A binder for this site on CtsR, a transcriptional regulator from Lactobacillales, faces a mixed surface. Aliphatic side chains lie among carboxylates and other polar groups, so covering the hydrocarbon risks burying groups that need water or a hydrogen-bonding partner.

The target sequence is: MADENISDLIEHYLKEILAENEQVKIRRSEIAGLFDVVPSQINYVINTRFTIQNGYIVESKRGGGGYIRIEKVHLLDDIDVLNSLIAAIGNKLSKRDSETIVQTLYNNELINRREVSIILAAIDKDAIDLNNSDLTDILRANIMVSILNRLRYER

The starting design, an 86-residue helical minibinder, is: QSKAERRRERRRAALKYVRSKLEEMLRILKVLEDDDDGDDDDVEEIRELIREFIKQLLKLLKQGASPVSLVGNASHFVRRARKIVQ

This is the structural model for those sequences.
């Protein structure tokens, strides 16, 4: 009961800072001291309330001077569509489905018009040049999953 | 896990996404309908989008459309609905 009320206050505090900025860099000990809790309570709040599904990226590195960086992302719906497309791709990807994926990425503003043209050129049957439709579809699937993963993990 | 089971799992995941996006569009519609100051043209536009989404979904299912096609179609309609209310 009391720990959940404190967690809500910590969450609210961090979200108010993030509402004014795209990111915040914090020390766990500083926030723990402010709310009179142990640092593990701060870890709990960050791990449960500040997730990619809720629109946040959290970075914590040993060499970062003890800081945790929280970044507000506006691409939560984009992550949902990227994950769903990756899950929908099997071991083979047809030309039609690859065009659907590329159009979906463009419509979600994840890639621009030039990137559409480049991706379609790279996965074209003539560029792959295997003279085997099954192998072409397998390679196309592998290439597309690589592109989707790059978009999911890097901006 | 067999090849057929992997195919069914991909289809199930795609339909879960589709269902989630239809539910979002219905929530948008309910908010607009409950707003006494809301624009009646926006309400009707969302209703038409939902009808079109369902019609296209049924067409894709009848045609045996791939999981990729199902996800792309749902993404298209929910994005259009979001733009109406922004």
């Amino acid at each position: 009961m009391a720990d959940e009320n404190i967690s809500d206050l910590i969450e609210h505090y961090l979200k108010e800072i993030l509402a004014e900025n795209e990111q915040v860099k914090i020390r766990r000990s500083e926030i723990a001291g402010l709310f009179d809790v142990v640092p593990s309570q701060i870890n709990y709040v960050i791990n449960t309330r500040f997730t990619i599904q809720n629109g946040y990226i959290v970075e914590s590195k040993r060499g970062g001077g003890g800081y945790i960086r929280i970044e507000k992302v506006h691409l939560l719906d984009d992550i949902d569509v990227l994950n769903s497309l990756i899950a929908a791709i099997g071991n083979k990807l047809s030309k039609r489905d690859s065009e659907t994926i590329v159009q979906t990425l463009y419509n979600n503003e994840l890639i621009n018009r030039r990137e559409v043209s480049i991706i379609l050129a790279a996965i074209d049957k003539d560029a792959i040049d295997l003279n085997n439709s099954d192998l072409t579809d397998i390679l196309r699937a592998n290439i597309m999953v690589s592109i989707l993963n790059r978009l999911r993990y890097e901006r | 896990q067999s090849k057929a089971e992997r195919r069914r799992e991909r289809r199930r995941a795609a339909l879960k996404y589709v269902r989630s996006k239809l539910e979002e569009m219905l929530r948008i519609l309910k908010v607009l309908e409950d707003d006494d100051d809301g624009d009646d043209d926006d309400v009707e536009e969302i209703r038409e989008l939902i009808r079109e989404f369902i019609k296209q979904l049924l067409k894709l299912l009848k045609q045996g459309a791939s999981p990729v096609s199902l996800v792309g179609n749902a993404s298209h309609f929910v994005r259009r609905a979001r733009k109406i209310v922004q």

All structures and effects on binding described here are computed predictions, not measurements.

Initially, the binder's first and third helices lie against the target helices spanning Asp80 to Ala88 and Asp97 to Asn108. Each candidate adds mutations to the parent sequence, meaning the best design so far. Residues belong to the binder unless marked as CtsR or target residues.

## Candidate 1

Arg10→Gln + Val71→Pro + Gly72→Ser alters both contacting helices. Arg10 rests against CtsR Ala88 and Gly90, Val71 against CtsR Ser84 and Leu85, and Gly72 grazes CtsR Thr100 and Thr104.

The combination is predicted to destabilize the complex, and no reliable binding arrangement emerges. Proline may distort the third helix, although its effect cannot be separated from the others.

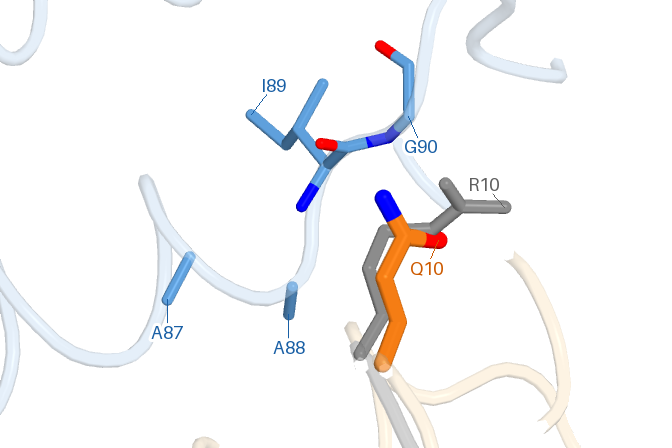
Arg10→Gln is overlaid on the parent pose, with the old side chain gray, the new one orange and CtsR Ala87 to Gly90 blue. Throughout, dashed lines are the polar contacts of just the one model drawn; some don't hold up in repeat predictions, and the text doesn't count them.

## Candidate 2

In Tyr17→Phe + Pro67→Ala + Arg82→Lys, the original tyrosine contacts CtsR Asp80, Val81 and Ser84, the proline meets CtsR Ala88, and the arginine pairs with CtsR Asp77.

Predicted stability is essentially unchanged, and the parent sequence stays. Phe17 and Ala67 keep their predecessors' contacts, Lys82 finds no steady partner, and Ser69 loses its hydrogen bond to CtsR Asp97. The tyrosine hydroxyl and the Arg82 salt bridge both appear dispensable.

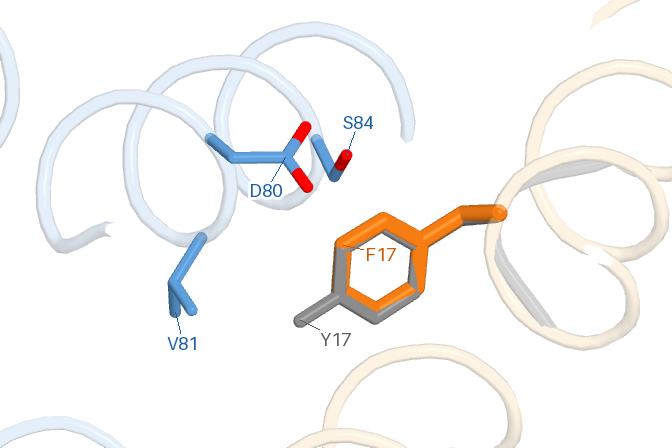
Tyr17→Phe appears beside CtsR Asp80, Val81 and Ser84, with the parent overlaid on the new pose.

## Candidate 3

Arg10→Val + Tyr17→His + Ser69→His replaces the arginine beside CtsR Ala88 and Gly90, the ring over CtsR Asp80, Val81 and Ser84, and the serine bonded to CtsR Asp97.

The result is a predicted loss. The binder cannot be placed with confidence, so no contacts explain the outcome.

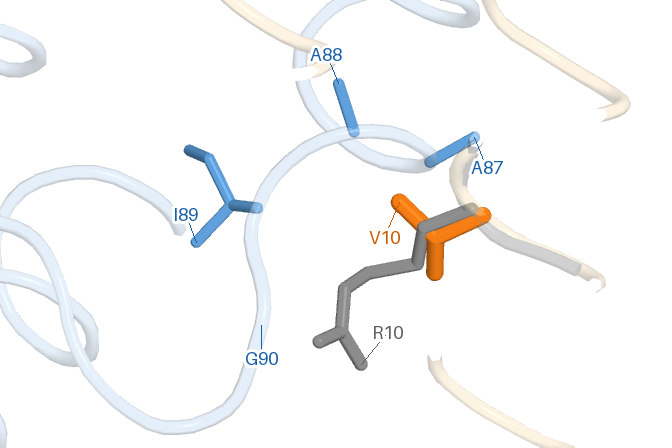
Arg10→Val is overlaid on the parent pose near CtsR Ala87 to Gly90.

## Candidate 4

The mutations are Arg10→Gln + Ser66→Ala + Val71→Ala. Arg10 touches CtsR Ala88 and Gly90, the loop residue Ser66 hydrogen-bonds to CtsR Asp97, and Val71 covers CtsR Ser84 and Leu85.

Together they are predicted to destabilize the complex, leaving its geometry uncertain. Alanine lacks serine's hydroxyl and valine's branches, so both polar and nonpolar contacts may suffer.

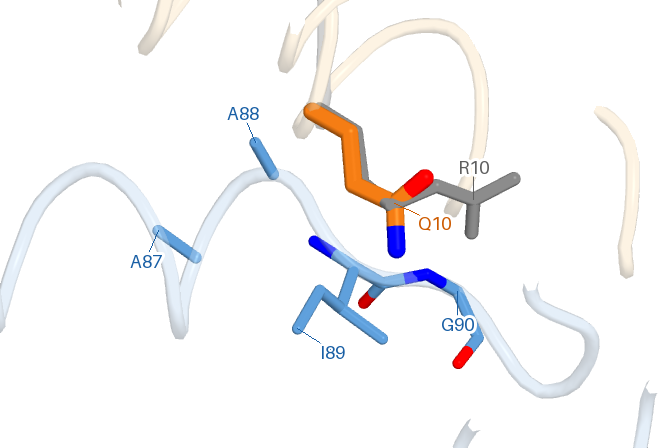
Arg10→Gln, superimposed on the parent pose, is shown with CtsR Ala87 to Gly90.

## Candidate 5

Tyr17→Phe + Glu48→Ser + Arg79→His touches every helix. Tyr17 lies over CtsR Asp80, Val81 and Ser84, while Glu48 has no steady target contact. Arg79 runs along CtsR Asn107 to Glu109, bonding to the backbone of the former and the carboxylate of the latter.

Neither gain nor loss is predicted, and the mutations are dropped. The binder shifts, with His79 against CtsR Asn108 and Glu109, Ser75 reaching CtsR Val81, and Ser69 releasing CtsR Asp97. Lys83 now pairs with CtsR Glu109, perhaps compensating for the missing arginine.

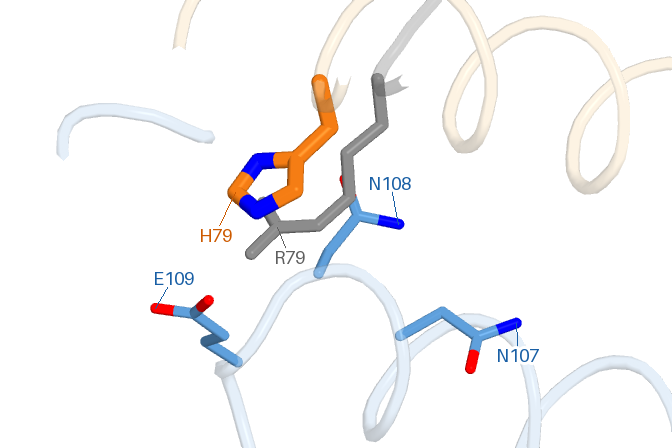
Arg79→His is shown with CtsR Asn107, Asn108 and Glu109.

## Candidate 6

Val68→Gly + Val71→Met + Arg79→His falls within the third helix. Val68 nestles among CtsR Ala88, Ile89, Asp97, Thr100 and Ile101. Val71 meets CtsR Ser84 and Leu85, and Arg79 pairs with CtsR Glu109.

A loss is predicted, with no dependable pose. Because His79 is tolerated in candidate 5, the valine replacements are the likelier cause, and glycine would leave the hollow around position 68 empty.

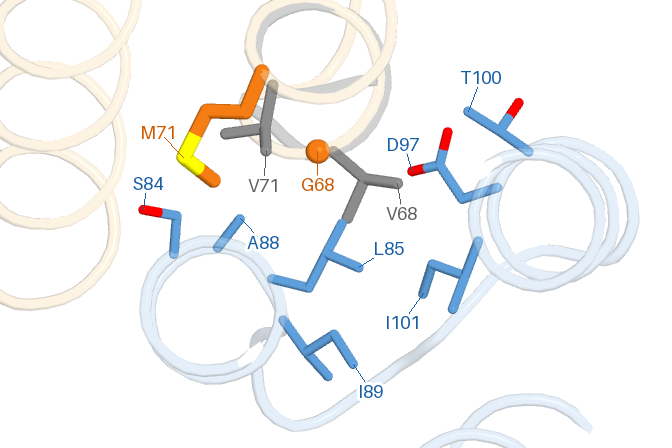
Val68→Gly + Val71→Met is overlaid on the parent pose near CtsR Ser84, Leu85, Ile89 and Ile101.

## Candidate 7

Val68→Tyr + Ser69→Gly + Arg82→Lys changes the valine between CtsR Ile89 and Ile101, the serine bonded to CtsR Asp97 and the arginine paired with CtsR Asp77.

This set is predicted to destabilize the complex and yields no trustworthy contacts. Tyrosine may fit the valine's hollow poorly, and glycine may loosen the helix.

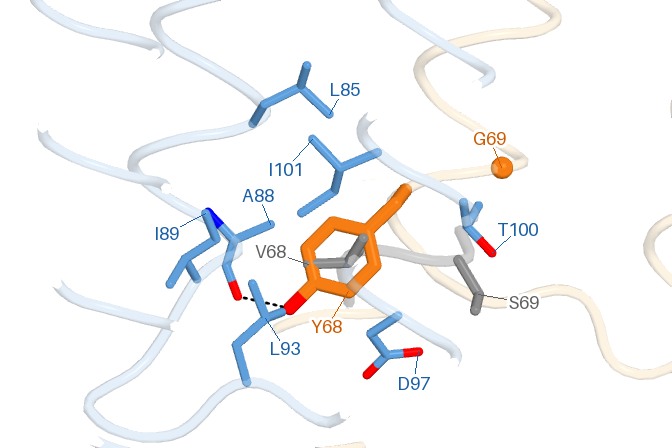
Val68→Tyr + Ser69→Gly appears with CtsR Ile89, Asp97, Thr100 and Ile101.

## Candidate 8

Arg10→Pro + Val68→Leu + Ser69→Ala replaces the arginine and valine that both touch CtsR Ala88, along with the serine bonded to CtsR Asp97.

The candidate shows a predicted loss, and its placement is unresolved. Proline could disrupt the first helix, so the result says little about leucine alone.

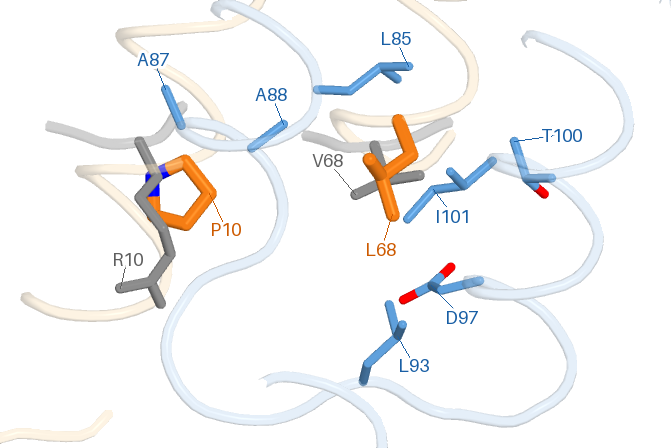
Val68→Leu + Arg10→Pro is shown near CtsR Leu85, Ala88, Asp97 and Ile101.

## Candidate 9

In Lys21→Arg + Val68→Tyr + Ser75→Ile, the outgoing lysine pairs with CtsR Asp80, the valine contacts CtsR Ile89 and Ile101, and the serine hydrogen-bonds to CtsR Asn108.

Destabilization is predicted, without a reliable binding mode. Every replacement is larger, making crowding plausible, and Tyr68 is shared with the loss in candidate 7.

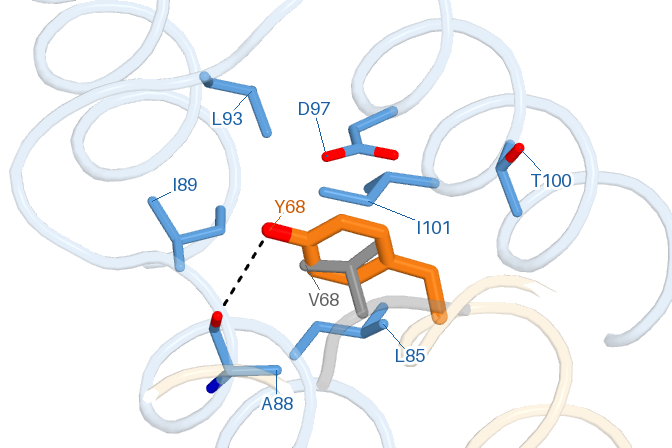
Val68→Tyr is shown among CtsR Leu85, Ile89, Leu93 and Ile101.

## Candidate 10

The next mutations are Glu24→Arg + Arg79→Phe + Arg82→Tyr. Glu24 has no steady target partner, whereas Arg79 and Arg82 form salt bridges with CtsR Glu109 and Asp77, respectively.

The predicted gain is large, and this candidate becomes the parent sequence. Arg24 hydrogen-bonds to the backbone of CtsR His74, Phe79 lies against CtsR Leu76, Asn108 and Glu109, and Tyr82 covers CtsR Leu75 and Leu76. Elsewhere, Ile28 reaches CtsR Leu75, His76 meets CtsR Asn107, and the Val85 backbone bonds to CtsR Gln53, while Ser69 releases CtsR Asp97. Burying the target's loop leucines under aromatic rings probably outweighs the lost salt bridges, although no mutation is tested alone.

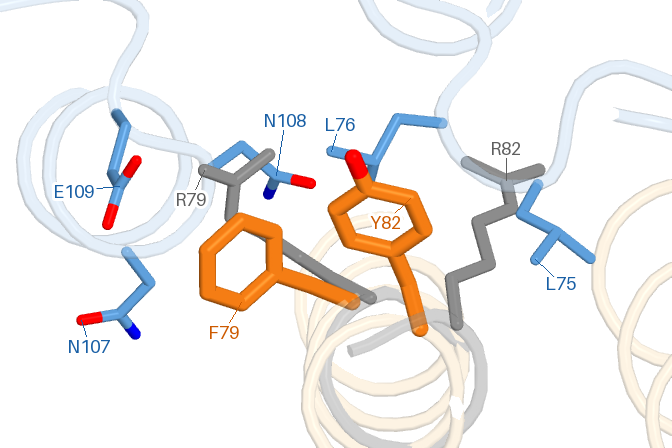
Arg79→Phe + Arg82→Tyr appears with CtsR Leu75, Leu76 and Asn107 to Glu109, with the earlier binder overlaid on the new pose.

## Candidate 11

Ile28→Leu + Val68→Phe + Phe79→Trp reshapes hydrophobic side chains. Ile28 touches CtsR Leu75, Val68 sits beside CtsR Ala88 and Ile101, and Phe79 covers CtsR Leu76.

These mutations are predicted to destabilize the complex strongly. Leu28 moves to CtsR Ile52, and Trp79 no longer reaches CtsR Leu76. Phe68 extends to CtsR Leu93, but neighboring Ser66 and Pro67 lose CtsR Asp97 and Ala88, respectively. Shape therefore seems to matter more than added hydrophobic bulk.

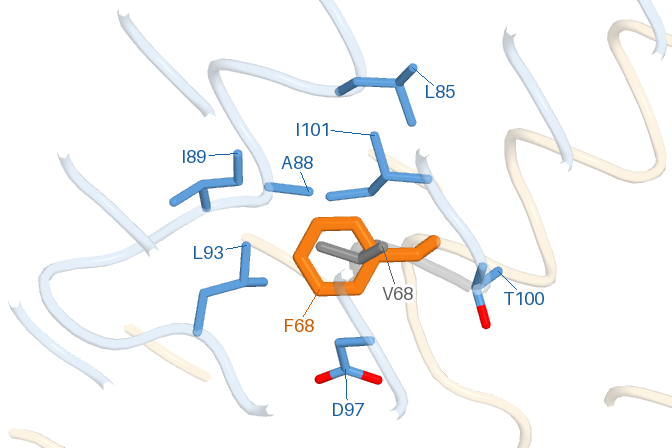
Val68→Phe is shown among CtsR Ala88, Ile89, Leu93, Asp97 and Ile101.

## Candidate 12

Tyr17→Lys + Lys21→Tyr + Phe79→Thr swaps the ring and the positive charge that contact CtsR Asp80, and replaces the ring on CtsR Leu76.

A large predicted loss follows. Lys17 takes over the salt bridge, Tyr21 and Val78 touch CtsR Leu76, and Thr79 bonds to CtsR Asn108 in place of Ser75. However, Ile28 leaves CtsR Leu75 and Val71 leaves CtsR Leu85. The new contacts apparently cannot replace the original nonpolar fit.

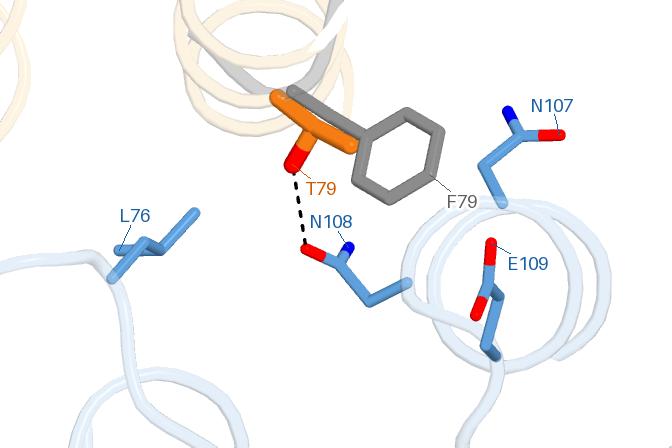
Phe79→Thr is shown with CtsR Leu76 and Asn107 to Glu109.

## Candidate 13

In Arg10→Trp + Arg27→Tyr + Pro67→Leu, the original Arg10 and Pro67 both rest on CtsR Ala88, and Arg27 forms a salt bridge with CtsR Glu71.

Marked destabilization is predicted, and no credible pose remains. Lost charge pairing at the target's strands or crowding near CtsR Ala88 could be responsible.

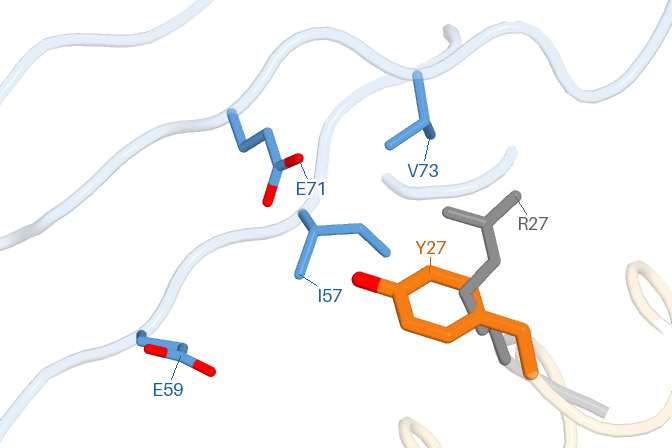
Arg27→Tyr appears beside CtsR Ile57, Glu59, Glu71 and Val73.

## Candidate 14

Arg27→Lys + Ile28→Val + Val71→Phe alters residues that contact CtsR Glu71, Leu75 and Leu85, respectively.

The predicted loss is large, and the binder's position is uncertain. The first two mutations are conservative, which casts suspicion on the bulky Phe71, but no contacts are available to confirm this.

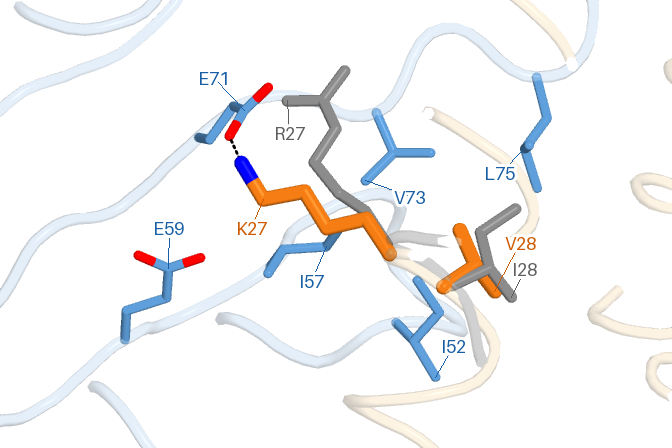
Arg27→Lys + Ile28→Val is shown with CtsR Ile52, Glu59, Glu71 and Leu75.

## Candidate 15

Val68→Lys + Val71→Phe + Ser75→Tyr runs along one face of the third helix. The valines contact CtsR Ile101 and Leu85, respectively, while Ser75 touches CtsR Val81 and bonds to CtsR Asn108.

The set is predicted to destabilize the complex severely, with no well-defined arrangement. Larger side chains may hold the helices apart, and Lys68 would bring a charge into a partly nonpolar hollow.

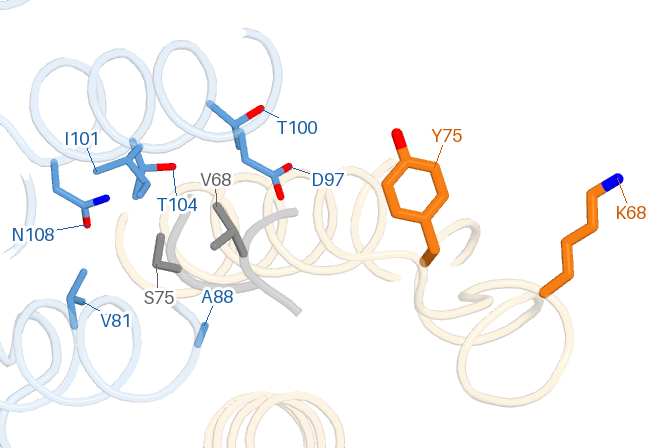
Val68→Lys + Ser75→Tyr is overlaid on the parent pose near CtsR Val81, Asp97, Ile101 and Asn108.

## Candidate 16

In Tyr17→Phe + Ser20→Arg + Ser69→Gln, the outgoing Tyr17 contacts CtsR Asp80 and Ser84, Ser20 lacks a steady target partner, and Ser69 only brushes CtsR Thr100.

The mutations are predicted to stabilize the complex and enter the parent sequence. Phe17 adds contact with CtsR Val81, Arg20 pairs with CtsR Asp80, and Gln69 hydrogen-bonds to CtsR Asp97 and Thr100, although His76 leaves CtsR Asn107. Since Phe17 also occurs in the neutral candidates 2 and 5, the longer reach of the new polar side chains is the likelier explanation.

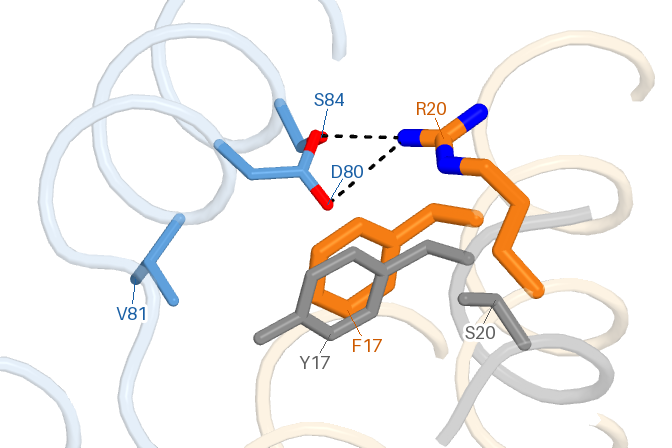
Tyr17→Phe + Ser20→Arg is shown with CtsR Asp80, Val81 and Ser84.

## Candidate 17

Gly72→Ala + Ser75→Ala + Val78→Ser exchanges small residues on the third helix. Gly72 skims CtsR Thr100 and Thr104, Ser75 bonds to CtsR Asn108, and Val78 makes marginal contact with CtsR Leu75.

A gain is predicted, and all three mutations are carried forward. Ala75 rests on CtsR Val81, while Ala72 and Ser78 remain in light contact with the target. Val68 regains CtsR Ile89, and Val85 loses its backbone bond to CtsR Gln53. The contacts explain the gain only partly, and alanine's preference for helices may contribute.

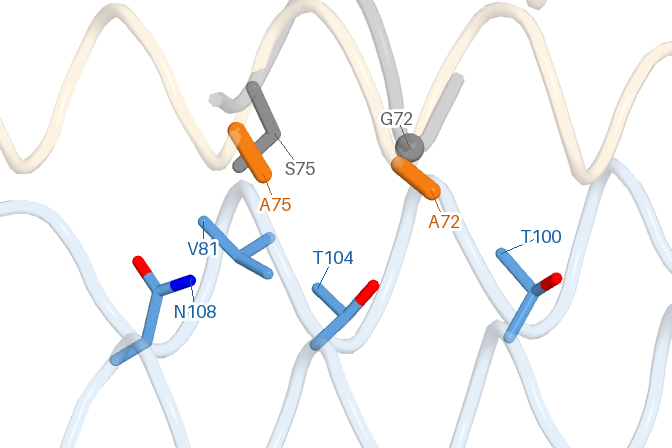
Ser75→Ala + Gly72→Ala appears with CtsR Val81, Thr100, Thr104 and Asn108.

## Candidate 18

Arg20→Gln + Val31→Glu + Phe79→Ile replaces the arginine paired with CtsR Asp80, the valine on CtsR Ile57 and the ring on CtsR Leu76.

The outcome is a large predicted loss. Gln20 has no steady partner, Glu31 scarcely reaches CtsR Ile52, Ile57 and Val58, and Ile79 contacts CtsR Asn107 and Asn108 but misses the leucine. Arg27 also loses a salt bridge with CtsR Glu59. Weaker charge pairing and poorer nonpolar coverage probably both contribute.

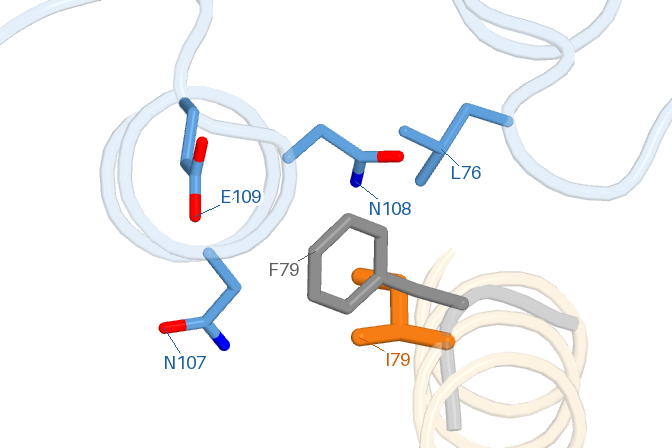
Phe79→Ile is shown with CtsR Leu76 and Asn107 to Glu109.

## Resulting design

Candidate 17 is the best overall, with a large predicted gain over the start and a confidently modelled interface. It combines the mutations of candidates 10, 16 and 17.

Its sequence is: QSKAERRRERRRAALKFVRRKLERMLRILKVLEDDDDGDDDDVEEIRELIREFIKQLLKLLKQGASPVQLVANAAHFSFRAYKIVQ

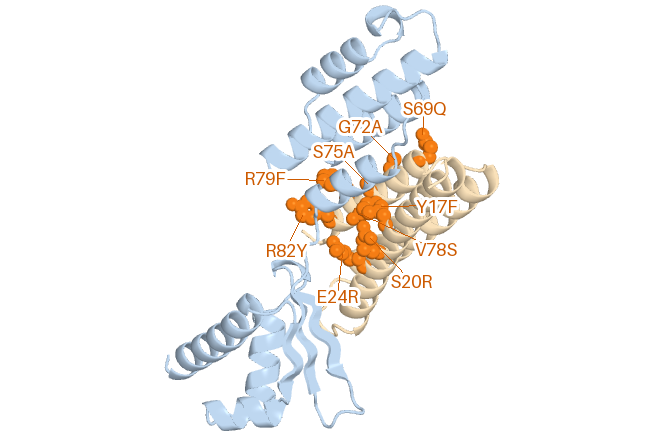
The whole complex shows CtsR in pale blue and the binder in pale orange, with side chains that differ from the start as orange spheres.

The predictions favor aromatic coverage of CtsR Leu75 and Leu76 by Phe79 and Tyr82, extended by the aliphatic Ile28, Val31 and Val85. Against the target helices they favor compact side chains, namely Val68, Val71, Ala72 and Ala75, with Phe17 alongside. Long polar residues complete the interface: Arg20 and Lys21 pair with CtsR Asp80, Arg27 with CtsR Glu59 and Glu71, Arg24 bonds to the CtsR His74 backbone, and Gln69 joins Ser66 at CtsR Asp97.

The predictions disfavor new prolines within helices, bulky residues at binder positions 68, 71 and 75, and replacements for Phe79 that miss CtsR Leu76. Every candidate that changes Arg10, Val68 or Val71 shows a predicted loss, so these are best retained, although the mutations come in groups and each position's contribution remains an inference.